# Reviewing edits to an antibody Fv against a HicB family antitoxin

The target is a HicB family antitoxin from a Verrucomicrobiota toxin-antitoxin system, possibly a single domain of the protein.

Target sequence: MTRKQIKAQAAHYAKFVEWSDEDQCFIGRCPEIMAGGVHGGDEARVYAELCQAVEEMVGLIHTDGHAMPDPLGKKDFSGKFVLRVEPAMHHRLAAKALAAGESLNSFCVKTLVKA

Starting Fv: VH: QVQLVQSGAEVKKPGASVKVSCKASGYNITKYRIHWVRQAPGQRLEWMGDILANIGYTGYNQKFKGRVTITRDTSASTAYMELSSLRSEDTAVYYCARDGKLSLRSWGQGTLVTVSS VL: DIVMTQSPLSLPVTPGEPASISCRSRQSSLFSSFPNSLAWYLQKPGQSPQLLIYKVSNRYSGVPDRFSGSGSGTDFTLKISRVEAEDVGVYYCFQTFSRPITFGGGTKLEIK

Co-folded model of the target and the binder:
Amino acid sequence: MTRKQIKAQAAHYAKFVEWSDEDQCFIGRCPEIMAGGVHGGDEARVYAELCQAVEEMVGLIHTDGHAMPDPLGKKDFSGKFVLRVEPAMHHRLAAKALAAGESLNSFCVKTLVKA
Amino acid sequence: QVQLVQSGAEVKKPGASVKVSCKASGYNITKYRIHWVRQAPGQRLEWMGDILANIGYTGYNQKFKGRVTITRDTSASTAYMELSSLRSEDTAVYYCARDGKLSLRSWGQGTLVTVSS
Amino acid sequence: DIVMTQSPLSLPVTPGEPASISCRSRQSSLFSSFPNSLAWYLQKPGQSPQLLIYKVSNRYSGVPDRFSGSGSGTDFTLKISRVEAEDVGVYYCFQTFSRPITFGGGTKLEIK
């Protein structure tokens, strides 16, 4: 694979950085590709190092002749799923959506964005 | 204080199955993976797989895929490892360990499984 | 799979003397280098493994300062500045870059 192909493949894998109280550092994770993570004191730098590490892993998998893991980002997510809640919560959400002048779905989407 | 307490030693015949438990305390089991690692006599440590206790998502070492099943019961704060179709070479000490995200931090005391005729 | 190779396999040491243990990943399979998260474990006789060093060079809580870790890329070293009788056991390096998670073959430290 070329460097450009490696970067394109690596971009499909979900990456995130989180703070670890236990380790007192930021940890960069890519669960689809890496078992553990990279770490550091600067969040932006950890993310950059994580991106590089994932590119290196993509290169390694290819060189070893192994199948590339299917990324979550490559799977067709419809944007539709079932959430089961208690009837009382369902009623409360519907009432709040009505008060806001929104569909239940639109109201829930706005709430979920804060997650 | 984080503690992992495993079930007691087992003696099994070839072809049987064994299920080892690992009861966790001192932390929220749903926040971390539990890993299973074995050590045959005189051999290196060998990772078998892990489970994210929250949703039951597992990863397995391909060497054991098809024979190892890792499960959990979050209400009991317990993870389980079941190894089927046992052979004499499966004689080992089996450990559980809590993922520290960069390392395996807390280890259980180990469970000796002996497979003999 | 990432193969971790340790040397030496056996390390007899006189008390008070230094010790050094090497851990190397398979170079030909890596694009450039490991993530910065290599760990070292000690398994004392009859005990489960215990974490000594994580993040290449960070001592875990309660680990004496005579233990130190260093390295980068594919080559890592655990050093004990002055070996004591309580240091007897098998030392393992540990990687989480790739699944399956792998340990080195171990280095048995013994008192001469």

The site spans a helical face from Glu49 to Asp64, strands bearing Glu18, Ile27, Arg29 and His39, an acidic loop at Glu22 and Asp23, and a loop from Pro31 to Gly37. Numbering runs sequentially along each chain rather than following an antibody scheme. Binder residues are labelled heavy-chain or light-chain; all others belong to the target. Every structure and binding effect here is computed, not measured.

## Heavy-chain Arg105Leu and light-chain Ser32Thr

Heavy-chain Arg105 forms salt bridges with Glu22 and Asp23, while light-chain Ser32 grazes Glu56. Applied to the starting design, the pair is predicted to be about binding-neutral and is dropped. The pose shifts and the leucine loses both bridges, but the threonine hydrogen-bonds to Gln52 and Glu56. Gains and losses may cancel.

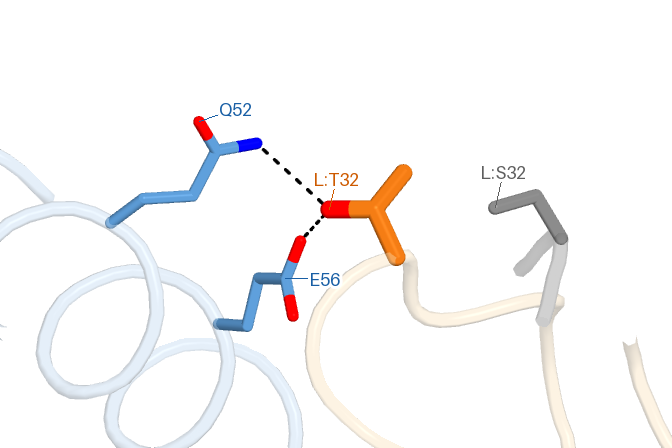
Light-chain Ser32Thr near Gln52 and Glu56, with the old binder overlaid on the new pose, the old side chain gray, the new one orange and target residues blue. The close-ups each come from a single predicted structure, whose polar contacts are dashed; the text counts only contacts that most of the models share.

## Light-chain Thr96Ile and Phe97Leu

In CDR-L3, light-chain Thr96 makes a backbone hydrogen bond with Gly36, and light-chain Phe97 rests against Met34, Ala53 and Met57. The pair seems to enhance predicted affinity and is kept. The isoleucine preserves the Gly36 bond. The leucine retains both methionines, trades Ala53 for Gly37 and adds a backbone bond with Ala35. A smaller hydrophobic side chain may let the two backbones pair more closely, though neither edit is tested alone.

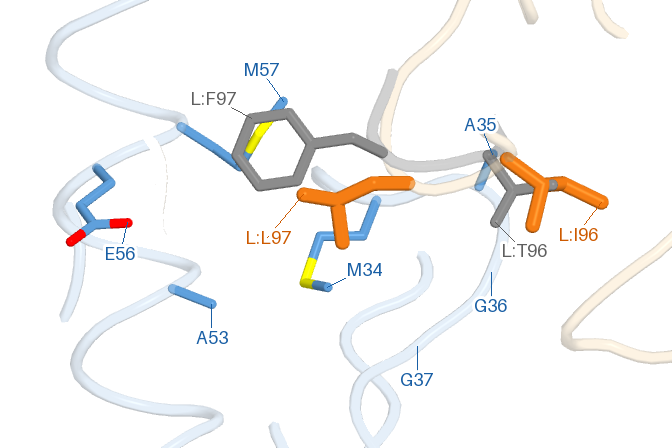
Light-chain Thr96Ile and Phe97Leu beside the Met34–Gly37 loop, Ala53 and Met57.

## Heavy-chain Arg105Lys with light-chain Ser29Tyr and Ser98Ala

Heavy-chain Arg105 bridges Glu22 and Asp23, light-chain Ser29 has no stable contact, and light-chain Ser98 lies against Met57. Following these edits, the target is expected to be bound better than by the best design so far, and all three carry forward. The lysine keeps both bridges, the tyrosine brushes Glu56, and light-chain Tyr54 gains a hydrogen bond to Asp23. The alanine still meets Met57, plausibly a better partner for a methyl group than a hydroxyl, but credit cannot be divided.

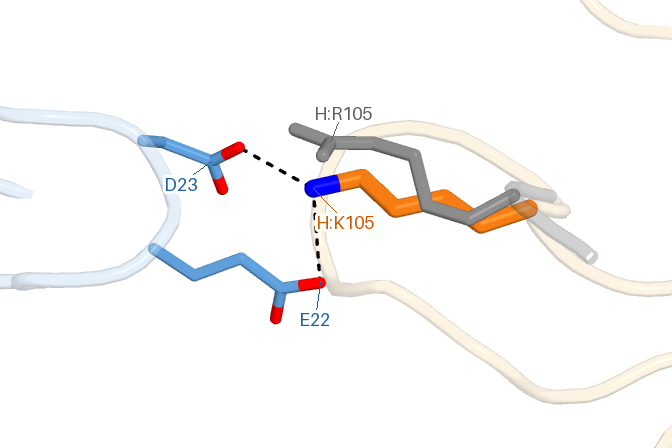
Heavy-chain Arg105Lys beside Glu22 and Asp23.

## Light-chain Leu30Asn and Phe34Leu

Light-chain Leu30 contacts Glu56 and Met57, while light-chain Phe34 makes no lasting contact. These edits leave modelled affinity essentially unchanged and are set aside. The asparagine only skims Glu56, and the new leucine remains unengaged. Hydrogen bonds from light-chain Ser28 to Thr63 and Asp64 may compensate for the lost packing.

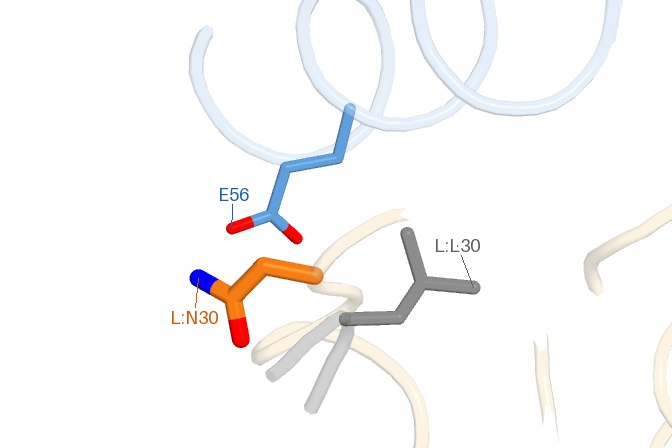
Light-chain Leu30Asn near Glu56, with the old binder overlaid on the new pose.

## Light-chain Leu30Tyr and Asn36Asp

Light-chain Leu30 sits against Glu56 and Met57, and light-chain Asn36 against Val38. The predicted affinity conferred by this pair roughly equals that of the best design so far, which stands. The tyrosine makes little contact. The aspartate gains a backbone hydrogen bond to His39 but brings negative charge near Glu49, a possible offset.

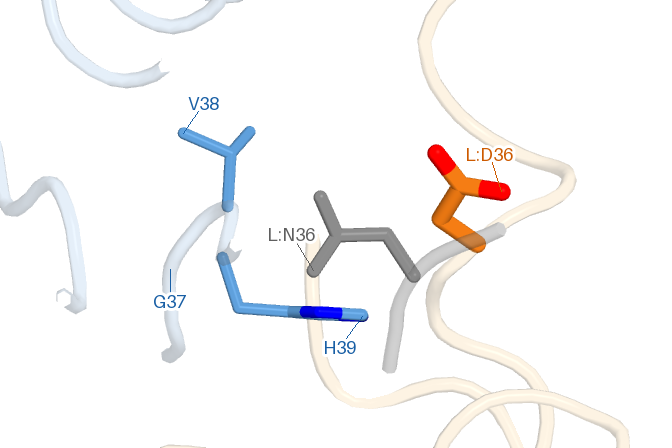
Light-chain Asn36Asp beside Gly37, Val38 and His39.

## Light-chain Phe31Leu

Light-chain Phe31 now only grazes Glu56. In the model, leucine renders the binder more potent at binding the target, and it is kept. It packs against Glu56 and Leu60, while light-chain Ser28, Tyr29 and Ser32 gain contacts with Asp64, Leu60 and Glu56, respectively. This lone edit earns the credit, probably because a branched aliphatic side chain seats CDR-L1 on the helix better than the ring does.

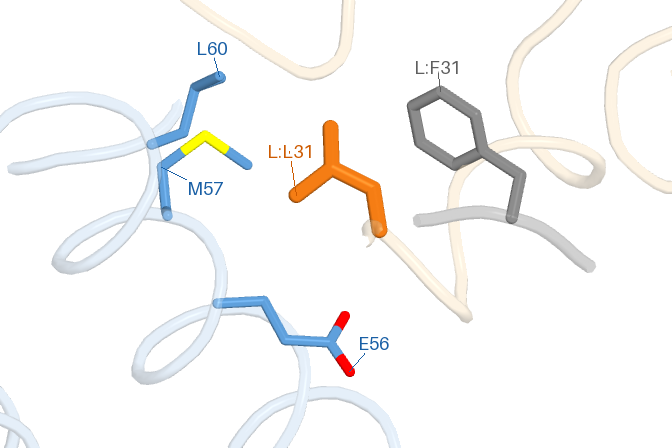
Light-chain Phe31Leu against Glu56, Met57 and Leu60.

## Heavy-chain Tyr57Asn, Asp99Gly and Leu102Ile with light-chain Tyr54Ile

Heavy-chain Tyr57 contacts Glu32, Leu72 and the Asp70 backbone; heavy-chain Asp99 brushes Arg29 and Ala35; and heavy-chain Leu102 lies on Asp23, Ile27 and His39. Light-chain Tyr54 packs against and hydrogen-bonds to Asp23. Applied to the best design so far, the set disfavors predicted binding and is discarded. Heavy-chain Ile102 keeps only Asp23, and the other three positions disengage. Losing both tyrosines' rings and hydroxyls is a plausible cause, though no edit is isolated.

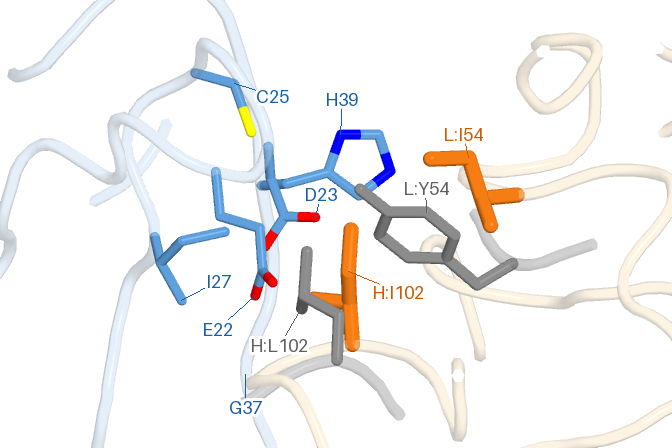
Heavy-chain Leu102Ile and light-chain Tyr54Ile near Asp23, Ile27 and His39.

## Heavy-chain Arg33Pro and Lys101Gly with light-chain Ser32Lys and Asn36Lys

Heavy-chain Arg33 bonds to the Pro31 backbone but sits near the like-charged Arg29. Heavy-chain Lys101 bridges Glu18 and contacts Ile27 and Arg29. Light-chain Ser32 and Asn36 hydrogen-bond to Glu56 and His39, respectively. The set seems to enhance computed affinity, and all four edits carry forward.

The proline removes a charge clash, the glycine pairs backbones with Gly37, and heavy-chain Lys31 takes over the Glu18 bridge. Light-chain Lys32 keeps a backbone bond to Glu56, and light-chain Lys36 forms a salt bridge with Glu49. Moving positive charge away from Arg29 and toward the acidic helix likely helps.

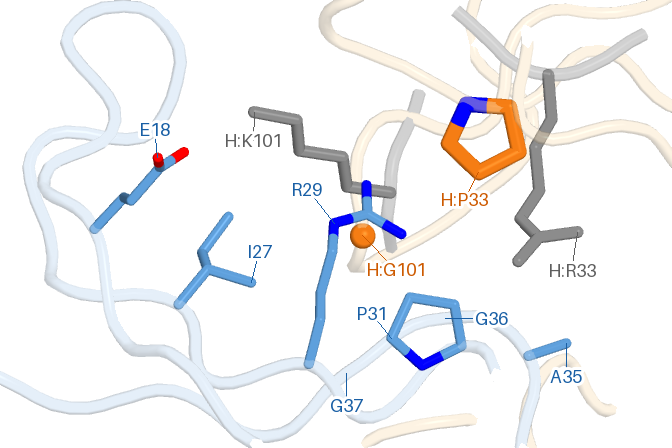
Heavy-chain Arg33Pro and Lys101Gly near Glu18, Arg29, Pro31 and Gly37.

## Heavy-chain Pro33Phe, Asp50Glu and Leu102Ile with light-chain Ser33Asp

Heavy-chain Pro33 and Asp50 lightly touch Arg29 and Ala35, respectively, and heavy-chain Leu102 covers Asp23, Ile27 and His39. Light-chain Ser33 hydrogen-bonds to Glu49. With these edits, the target is predicted to be bound about as well as by the best design so far, so none is kept. The phenylalanine packs on Arg29 and Pro31, but the glutamate disengages and the isoleucine loses Ile27. The aspartate bonds to Gln52 while crowding the like-charged Glu56. These effects may balance.

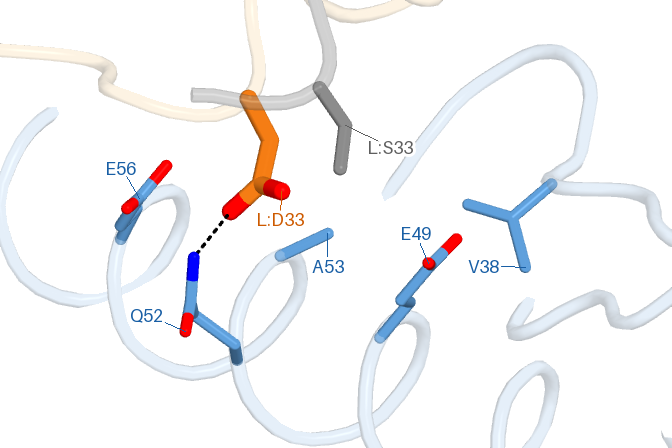
Light-chain Ser33Asp among Glu49, Gln52, Ala53 and Glu56.

## Heavy-chain Arg98Glu

Heavy-chain Arg98 forms a salt bridge with Glu22. Reversing its charge keeps predicted affinity about the same, and the arginine stays. The glutamate now faces a like charge, while light-chain Ser33 moves from Glu49 to Ala53 and Glu56. The contacts do not readily explain this tolerance, but the bridge appears dispensable.

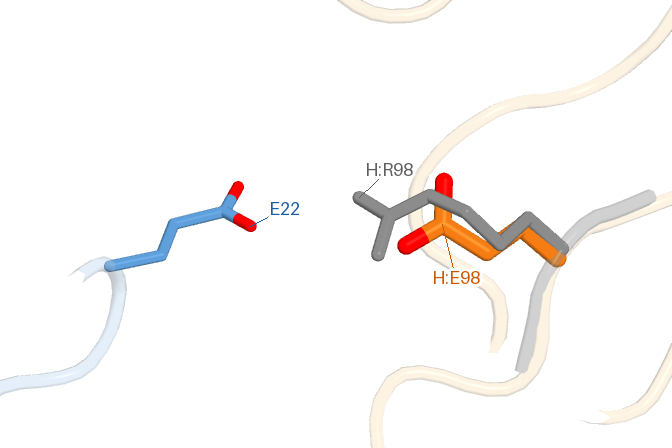
Heavy-chain Arg98Glu beside Glu22.

## Heavy-chain Leu52His and Gly100Thr

Heavy-chain Leu52 rests on Pro31, and heavy-chain Gly100 skims Asp23, Ile27 and Arg29. The modelled affinity conferred by the pair exceeds that of the best design so far, and both edits are adopted. The histidine stays on Pro31, joined by heavy-chain Ile55, while the threonine adds only a glancing contact with Glu22. Better coverage of Pro31 or a stiffer CDR-H3 could contribute, but the contacts give no clear answer.

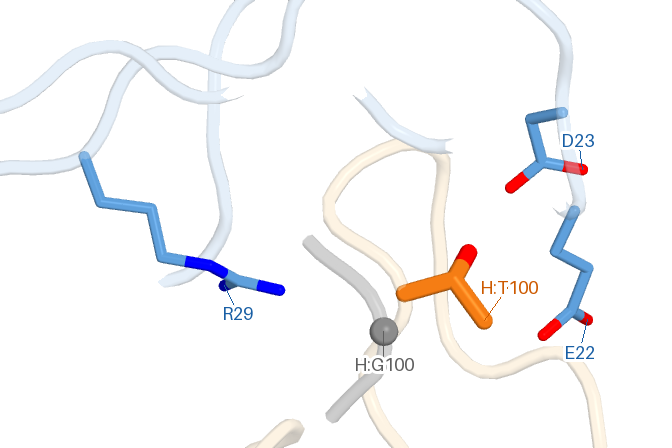
Heavy-chain Gly100Thr near Glu22, Asp23 and Arg29.

## Heavy-chain His52Asp and Lys105Arg

Heavy-chain His52 contacts Pro31, and heavy-chain Lys105 bridges Glu22 and Asp23. The edits are predicted to leave the binder about equally potent at binding the target and are not retained. Both replacements preserve those contacts, suggesting that Pro31 does not require a ring opposite it and that either base suits the acidic loop.

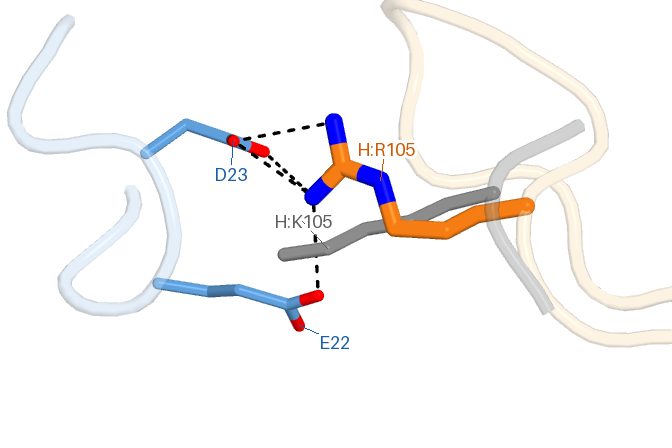
Heavy-chain Lys105Arg beside Glu22 and Asp23.

## Heavy-chain Gly101Leu and light-chain Ser33Gly

Heavy-chain Gly101 lies lightly against Ile27, Arg29 and Gly37 through His39. Light-chain Ser33 touches Ala53 and hydrogen-bonds to Glu56. Applied to the best design so far, the pair disfavors modelled binding and is dropped. The leucine reaches Asp23 and His39, but heavy-chain Leu102 loses Asp23 and heavy-chain Lys105 loses its Glu22 bridge. The new glycine gives up the Glu56 bonds. Crowding in CDR-H3, a looser hold on the helix, or both may be responsible.

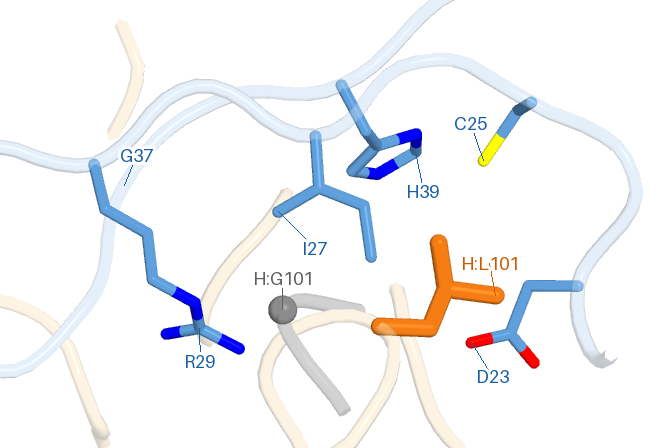
Heavy-chain Gly101Leu near Asp23, Ile27, Arg29, Gly37 and His39.

## Heavy-chain Tyr32Lys, Thr100Leu and Lys105Arg with light-chain Ser33Arg

Heavy-chain Tyr32 hydrogen-bonds to Glu22, heavy-chain Thr100 brushes the acidic loop, Ile27 and Arg29, and heavy-chain Lys105 bridges Glu22 and Asp23. Light-chain Ser33 holds Ala53 and Glu56. The set seems to diminish predicted affinity sharply and is discarded.

Heavy-chain Lys32 disengages, heavy-chain Leu100 makes only faint contact, and heavy-chain Arg105 keeps both bridges. Light-chain Arg33 bridges Glu56, yet light-chain Ser28 and Tyr29 lose contacts with Asp64, Gly59 and Thr63. That long side chain may unseat CDR-L1, though the lost tyrosine could also matter.

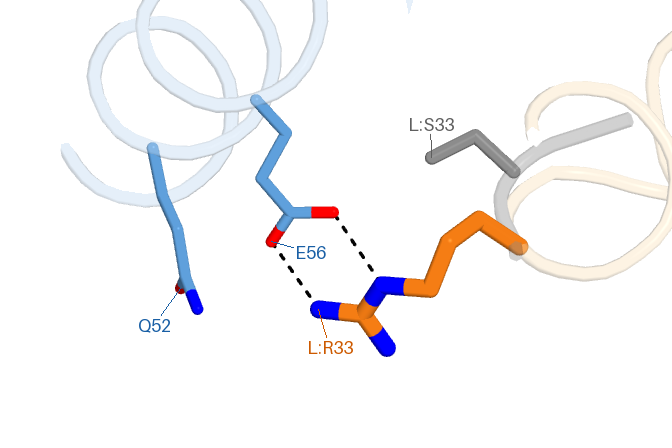
Light-chain Ser33Arg near Gln52 and Glu56, with the old binder overlaid on the new pose.

## Heavy-chain His35Trp and light-chain Leu30Ile

Heavy-chain His35 grazes Ala35, and light-chain Leu30 grazes Glu56. Following these edits, the target is expected to be bound about as well as before, so neither is kept. The isoleucine remains peripheral. The tryptophan packs on Ala35, but light-chain Ile96 loses Ala35 and Gly36, so one contact seems simply to replace another.

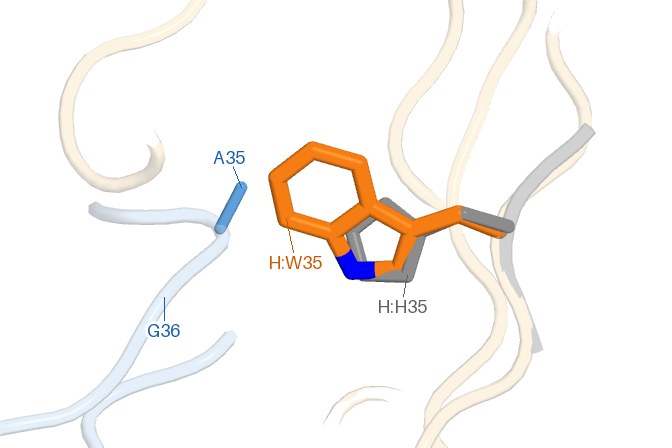
Heavy-chain His35Trp beside Ala35 and Gly36.

## The resulting design

The best design overall comes from the step introducing heavy-chain Leu52His and Gly100Thr. It is predicted to bind far better than the start, with a confidently modelled interface.

Its sequence: VH: QVQLVQSGAEVKKPGASVKVSCKASGYNITKYPIHWVRQAPGQRLEWMGDIHANIGYTGYNQKFKGRVTITRDTSASTAYMELSSLRSEDTAVYYCARDTGLSLKSWGQGTLVTVSS VL: DIVMTQSPLSLPVTPGEPASISCRSRQSYLLKSFPKSLAWYLQKPGQSPQLLIYKVSNRYSGVPDRFSGSGSGTDFTLKISRVEAEDVGVYYCFQILARPITFGGGTKLEIK

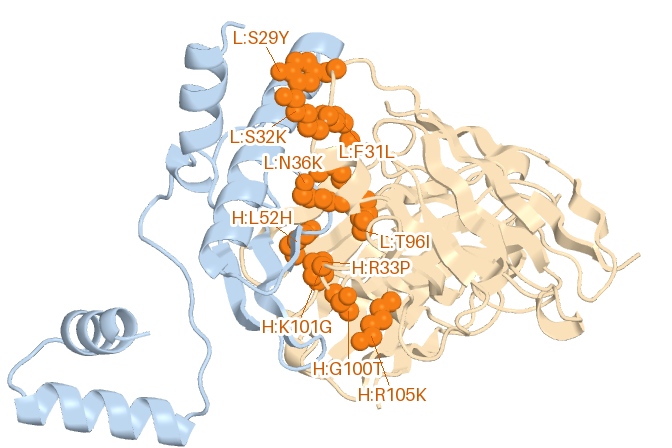
The whole final complex, with the target pale blue, the binder pale orange and side chains that differ from the start as orange spheres.

## What this target wants

Along the helix, the predictions favor leucine at light-chain 31 against Glu56 and Leu60, the only gain traced to a single edit. They also favor tyrosine at light-chain 29, serine at light-chain 33 for hydrogen bonding to Glu56, and lysines at light-chain 32 and 36 near the glutamates. Light-chain 30 tolerates varied side chains.

Around Met34, Ala35, Gly36 and Met57, the favored arrangement is aliphatic: isoleucine, leucine and alanine at light-chain 96 to 98. Heavy-chain His52, Ile55 and Tyr57 cover Pro31. Near Arg29, the predictions favor uncharged heavy-chain Pro33 and Gly101, with heavy-chain Asp99 supplying a salt bridge. The acidic loop is met by heavy-chain Tyr32, Leu102 and a basic residue at heavy-chain 105, although individual salt bridges there appear expendable.

The predictions argue against bulk at heavy-chain 101, glycine or arginine at light-chain 33, and removing heavy-chain Tyr32, heavy-chain Tyr57 or light-chain Tyr54. Each of those cautions rests on edits made in combination.